# A nanobody against neutral protease 2 homolog UREG_02006

The target is the neutral protease 2 homolog UREG_02006 from the fungus Uncinocarpus reesii. The site is a short stretch of strand and the loops around it, a mix of hydrophobic, polar and charged residues.

Target sequence: TRIDGNSCRGNYGQLLSRALQGCSSYAGRAAQAASNGDAQKFQEYFKTNSPQVRQSVAARFQAIVQECSSASNGKTTYLCEDRFRFCQPGLIAYTIPTQSVVANCPSYWKLPPVVNRGLEPDHGYVVVHEFTHATSIFSPGTEDHGYGYEECRRLNAQQSLSNADNYSLFAAAVSRGA

Starting nanobody: QVQLVESGGGVVQPGRSLRLSCAASGFTGEILLMGWYRQAPGKQRELVARINNILDEINYADSVKGRFTISRDNSKNTMYLQMNSLKPEDTAVYYCAALAYANKWSLREYWGQGTQVTVSS

Co-folded model of the target and the binder:
């Protein structure tokens, strides 16, 4: 992703760069787990072990790995501030899929940079989540049918495949041993 | 139920004009961004023009600047694209799109079905 030089100055730029490293790690391990990992863990988050679904989920994570490490060759632009003024209380970040833009809201910076246990979001988790929406990374982009483990567990297979937080929760679970 | 309905497409000769309309209905949250996109055969969908309803900012693709004008009528919840000096390379399916709050924690992008514009002699 192309880090926006105007909004990502100083500490925000450093934190975002570390979040992109976290994103690459989360998505890389998730891609391996979706391809070759435990079927029960995959089914927990995606409600099926269809080889076609496993391959599709793995491909999305690989595309996210490529974007998180792409720098100036990336397909997206990442803003550290709310350039479009779309933020509101409770909104952590947003993606404008067809314009290949991701922007962090003030609430993003209040999240921990790194979480080592459980399924709570950190900076890299949110980057994975937002990149599932971006159609330039992988099409079709995801939607937001539910957030957090409990809501995502209630989704059916089709909803889970199209839900951003199912991907980020799976990636967190795989990387953190949850 | 959210709907975006395009109208005004057709077949015209180069140098002529068309006006596209996009009627929006069924939105329960504020519409943040509205715009026109187009897709020519074998090409990716591209932005033509957009309005940020929060900032009142308009952006155009370079290929249409000076020829196309986007506008809206707030009383009718309708967006327009006035297309002047049309060229064969403007031939495409034109889509209306909107970005709106789906709930307090998420945004959602909505699309119309498209309207065909063909510029040919």
């Amino acid at each position: 992703t192309r880090i926006d030089g105007n909004s990502c100055r100083g500490n925000y730029g450093q934190l975002l760069s570390r979040a992109l490293q976290g994103c690459s790690s989360y998505a890389g391990r998730a891609a391996q787990a979706a391809s070759n990992g435990d079927a029960q863990k995959f089914q927990e988050y995606f409600k099926t072990n269809s080889p076609q679904v496993r391959q599709s989920v793995a491909a999305r994570f690989q595309a996210i790995v490529q974007e998180c490490s792409s720098a100036s060759n990336g397909k997206t632009t990442y803003l550290c501030e709310d350039r479009f003024r779309f933020c509101q209380p409770g909104l952590i970040a947003y993606t404008i899929p067809t314009q290949s833009v991701v922007a962090n809201c003030p609430s993003y910076w209040k999240l921990p940079p790194v979480v080592n246990r459980g399924l709570e979001p950190d900076h890299g988790y949110v980057v994975v989540h937002e990149f599932t929406h971006a159609t330039s990374i992988f099409s079709p982009g995801t939607e937001d049918h539910g957030y957090g483990y409990e809501e995502c567990r209630r989704l059916n297979a089709q909803q889970s495949l199209s839900n951003a937080d199912n991907y980020s929760l799976f990636a967190a679970a795989v990387s953190r041993g949850a | 139920q959210v709907q975006l309905v395009e109208s005004g497409g057709g077949v015209v000769q180069p140098g002529r004009s068309l006006r596209l309309s996009c009627a929006a209905s069924g939105f329960t949250g504020e519409i943040l961004l509205m715009g026109w996109y187009r897709q020519a055969p074998g090409k990716q969908r591209e932005l033509v023009a957009r309005i940020n309803n929060i900032l009142d900012e308009i952006n155009y693709a370079d290929s249409v600047k000076g020829r196309f004008t986007i506008s809206r009528d707030n009383s009718k919840n309708t967006m327009y694209l006035q297309m002047n000096s049309l060229k064969p390379e403007d031939t495409a399916v034109y889509y209306c799109a909107a970005l709106a709050y789906a709930n307090k924690w998420s945004l959602r992008e909505y699309w119309g079905q498209g309207t065909q514009v063909t510029v040919s002699s």

Numbering runs sequentially along each chain and follows no antibody scheme. Every structure and outcome here comes from prediction, and none has been measured at the bench.

In the starting model, all three CDRs converge on target F86. CDR2 also covers target F84 and R85, the framework meets target T98 and Q99, and CDR3 reaches across to target E143, D144 and Y147. Each design mutates the current lead, initially this nanobody, and is compared with it.

## CDR1 and CDR2 at the phenylalanine loop

With L32M and L55W together, computed binding goes far down. The leucines lie against target F86 and F84/R85, respectively, but the mutant cannot be placed reliably on the target. Neither mutation can be blamed alone, and both are dropped.

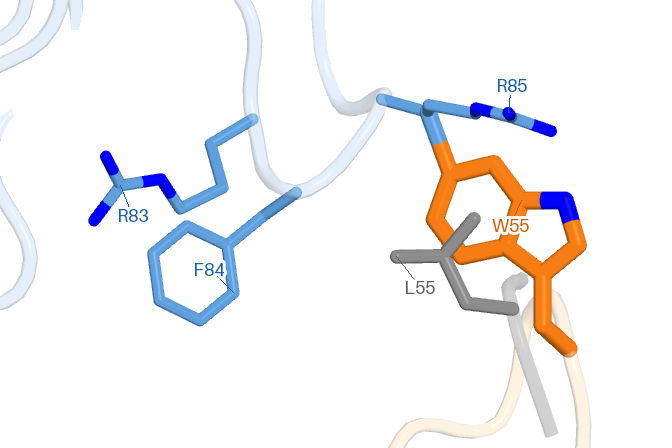
L55W beside target R83, F84 and R85, with the old side chain in gray, the new one in orange and target residues in blue. The close-ups each come from a single predicted structure, whose polar contacts are dashed; only those that persist from model to model count as bonds in the text.

## CDR3 and the acidic edge

R108Y scores level with the current lead. Arginine's salt bridge to target E143 becomes a packing contact, while nearby CDR3 contacts reshuffle. The charge pair seems replaceable, but with nothing gained, R108 stays.

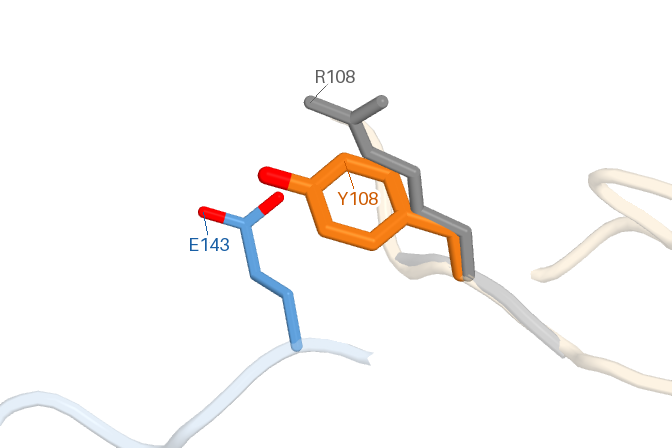
R108Y next to target E143.

The W105R design is expected to be a stronger binder and becomes the current lead. Like tryptophan, arginine rests against target G90 and Y147 and hydrogen-bonds to Y147 through its backbone. It also forms a salt bridge with target E151, the likely source of the gain.

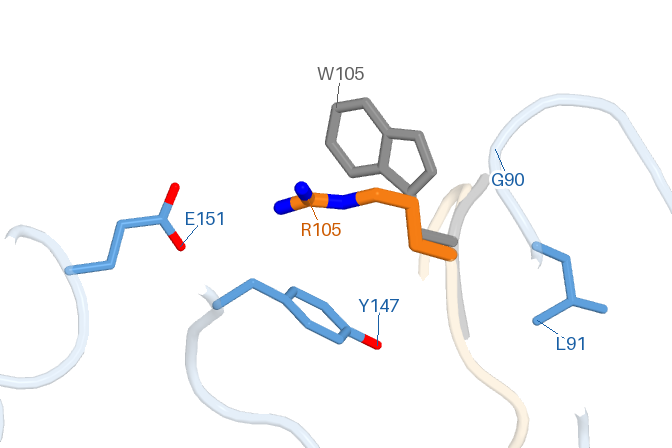
W105R among target G90, L91, Y147 and E151.

## The phenylalanine loop and the neighboring strand

N52L scores far below the current lead and is discarded. The side chain's contact shifts from target F86 to F84. Binder E57 gains a salt bridge to target R83, but binder L33 loses target F86 and I96, and binder Y37 no longer packs against target T98. Leucine may fit this spot poorly enough to unsettle its neighbors.

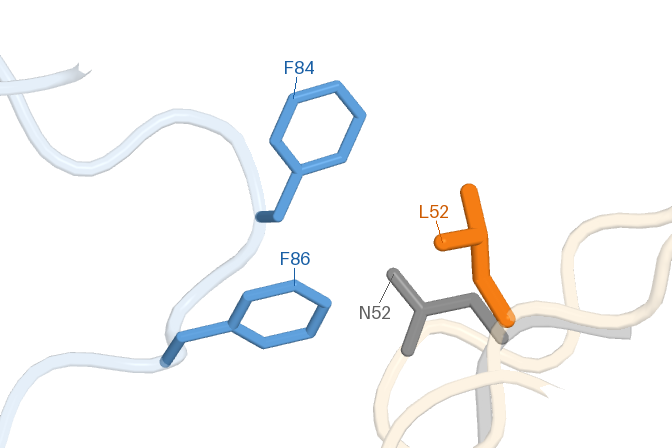
N52L with target F84 and F86.

I54Q leaves computed binding about the same and is not kept. Glutamine lies along target R85 and F86 as isoleucine does, suggesting that this contact does not demand a purely hydrophobic side chain.

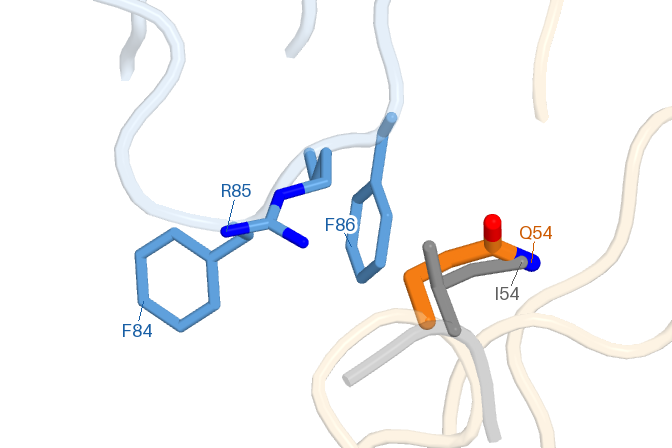
I54Q alongside target F84, R85 and F86.

With L99Y, computed binding goes up slightly, and the mutation joins W105R in the current lead. Tyrosine preserves leucine's contacts with target F86 and I96, then reaches target T95 and hydrogen-bonds to its backbone. A ring with a polar tip plausibly suits this hydrophobic patch beside an accessible strand backbone.

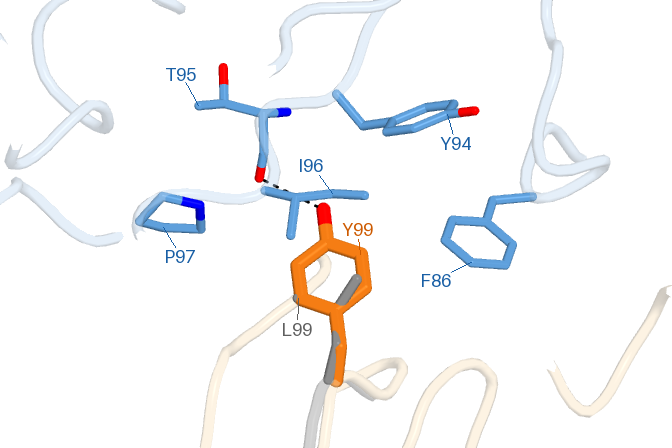
L99Y against target F86 and the stretch from Y94 to P97.

I54V makes no appreciable difference to computed binding, so isoleucine remains. In the current lead it touches target F86, while valine touches both R85 and F86. The position again looks tolerant.

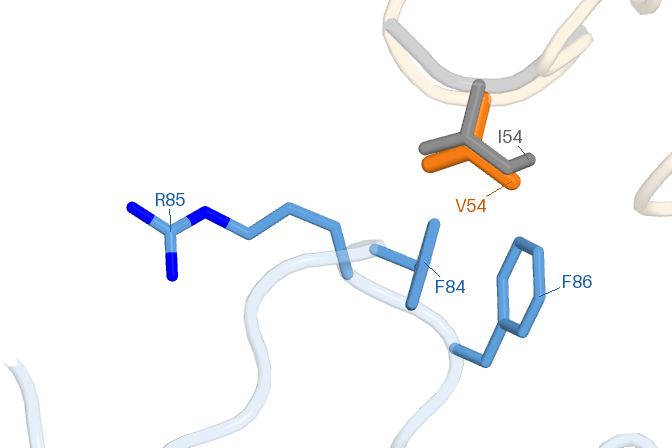
I54V near target F84, R85 and F86.

## CDR3 across the target loops

R105I is expected to be a weaker binder and is set aside. Isoleucine retains both the packing and the backbone hydrogen bond with target Y147, but cannot form the salt bridge to E151. This supports the idea that arginine's charge contributes.

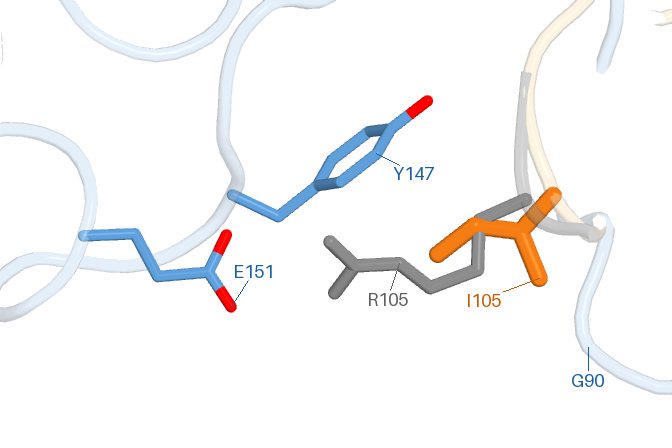
R105I with target G90, Y147 and E151.

Y101M scores below the current lead, which keeps its tyrosine. Methionine still touches target Q88 but gives up the contact with L91 and the hydrogen bond to the F86 backbone. Tyrosine's ring and hydroxyl probably both help, although contacts elsewhere also slip.

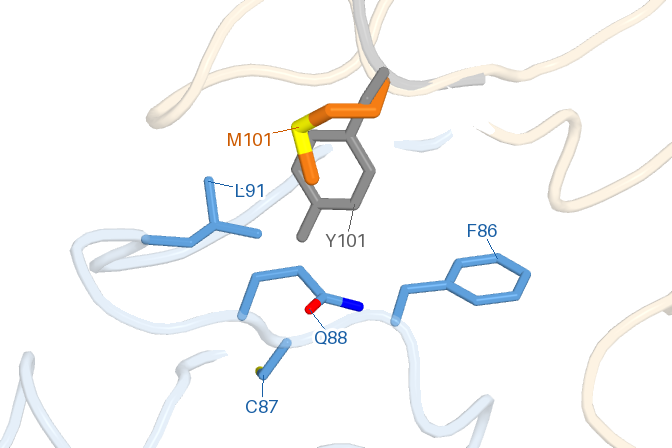
Y101M beside target F86, C87, Q88 and L91.

When E30P is paired with R105D, computed binding goes down, and neither is retained. Binder position 30 has no persistent target contact before or after. Aspartate at 105 keeps the backbone hydrogen bond to target Y147 but loses the packing there and the E151 salt bridge. Repulsion from E151 is plausible, though an effect of proline on CDR1 cannot be excluded.

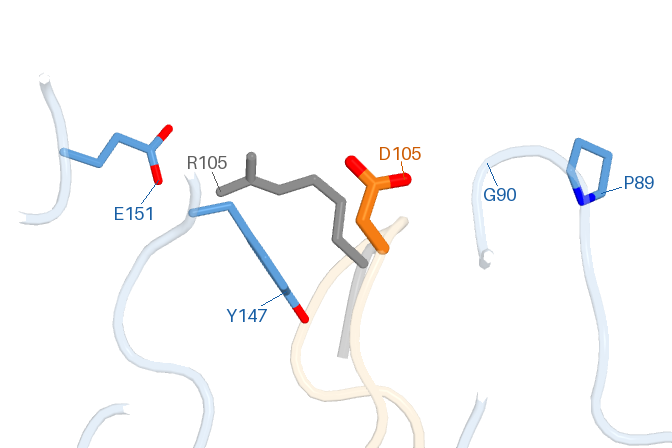
R105D among target P89, G90, Y147 and E151.

## The CDR2 and CDR3 flanks

The L55Y design is expected to be a weaker binder, so leucine stays. Both side chains contact target F84 and R85, so the local contacts do not explain the drop. Farther away, binder L33 loses target I96 and binder Y37 loses its hydrogen bond to target Q99. A bulky ring may shift how the nanobody sits, which would also fit the design containing L55W.

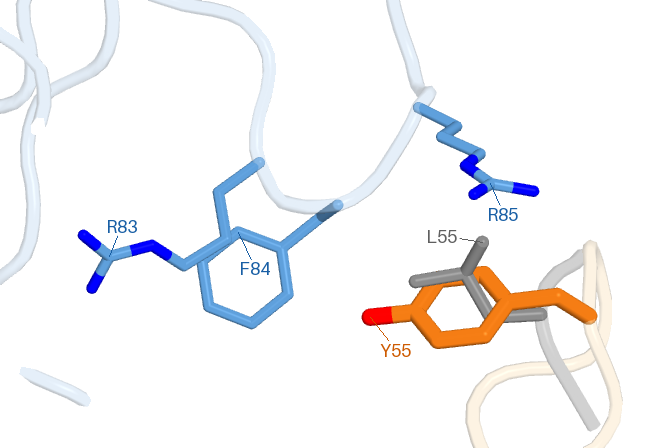
L55Y next to target R83, F84 and R85.

N52V combined with R105Y scores above the current lead and replaces it. Valine trades asparagine's hydrogen bond to the target F84 backbone for packing against F84 and, unlike leucine, holds on to F86. Tyrosine touches target G90 and keeps the backbone hydrogen bond to Y147, but the E151 salt bridge is gone. Binder L47, R50 and E57 gain contacts with target Q99, F84 and R83, respectively. A better fit around CDR2 may outweigh the lost charge pair, but neither mutation is tested alone.

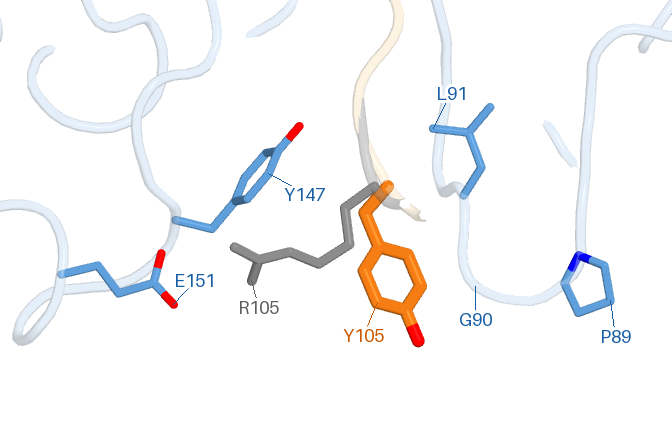
R105Y with target P89, G90, L91, Y147 and E151.

## CDR3 from edge to center

Y105V leaves computed binding essentially unchanged, and tyrosine stays. Valine contacts target G90 and Y147 and preserves the backbone hydrogen bond, so a large ring seems unnecessary. Binder R108 loses its salt bridge to target E143, another hint that this pair is dispensable.

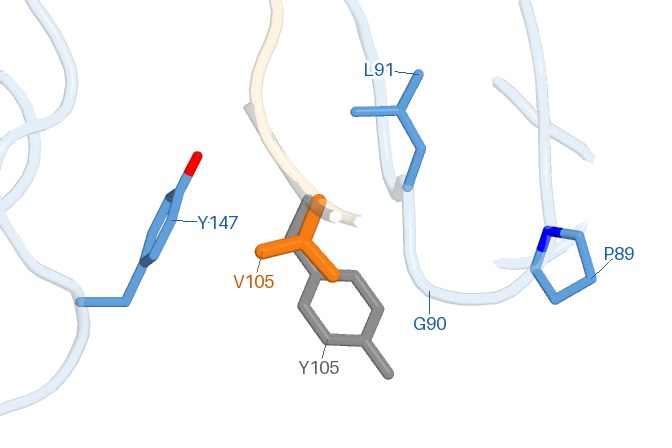
Y105V near target P89, G90, L91 and Y147.

The reversion Y99L scores below the current lead and is rejected. Leucine still meets target F86 and I96 but loses T95, including the backbone hydrogen bond, and P97. Tyrosine is thus preferred in two backgrounds, probably for its reach along the strand.

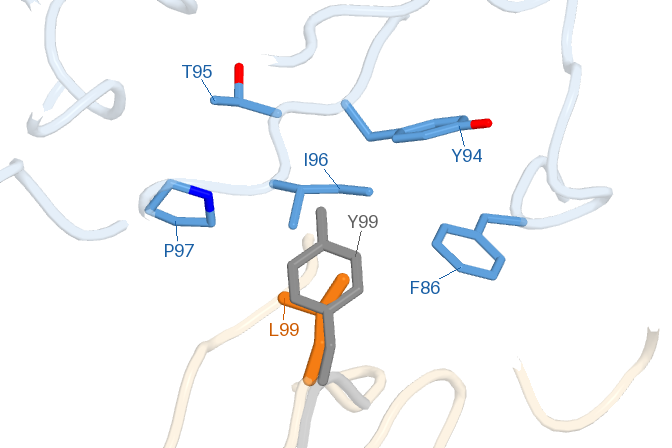
Y99L against target F86 and the stretch from Y94 to P97.

## The whole interface

The best design carries N52V, L99Y and W105Y. It scores far above the starting nanobody, and its interface is predicted with confidence.

Final nanobody: QVQLVESGGGVVQPGRSLRLSCAASGFTGEILLMGWYRQAPGKQRELVARIVNILDEINYADSVKGRFTISRDNSKNTMYLQMNSLKPEDTAVYYCAAYAYANKYSLREYWGQGTQVTVSS

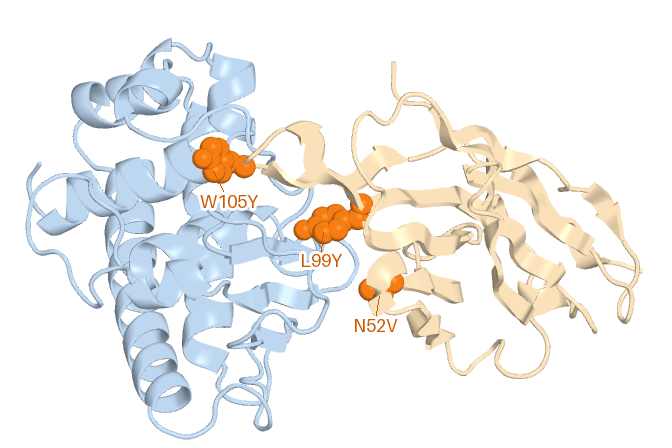
The final complex, with the target in pale blue, the binder in pale orange and side chains that differ from the start as orange spheres.

The predictions favor hydrophobic cover for target F84 and F86, supplied by binder L32, L33, V52 and L55, together with tyrosines at 99 and 101 that both pack and hydrogen-bond to the target backbone. Binder Y37, R50, E109 and W111 hold the target T98–Q99 segment, though no mutation tests them.

Binder positions 54 and 108 tolerate the alternatives tried. At 105, the backbone hydrogen bond to target Y147 survives every substitution. Arginine, which reaches target E151, scores above tryptophan and isoleucine there, while tyrosine and valine do about equally well alongside V52.

The predictions argue against leucine at binder position 52, a bulky aromatic at 55, giving up the tyrosine at 99 or 101, and probably a negative charge at 105.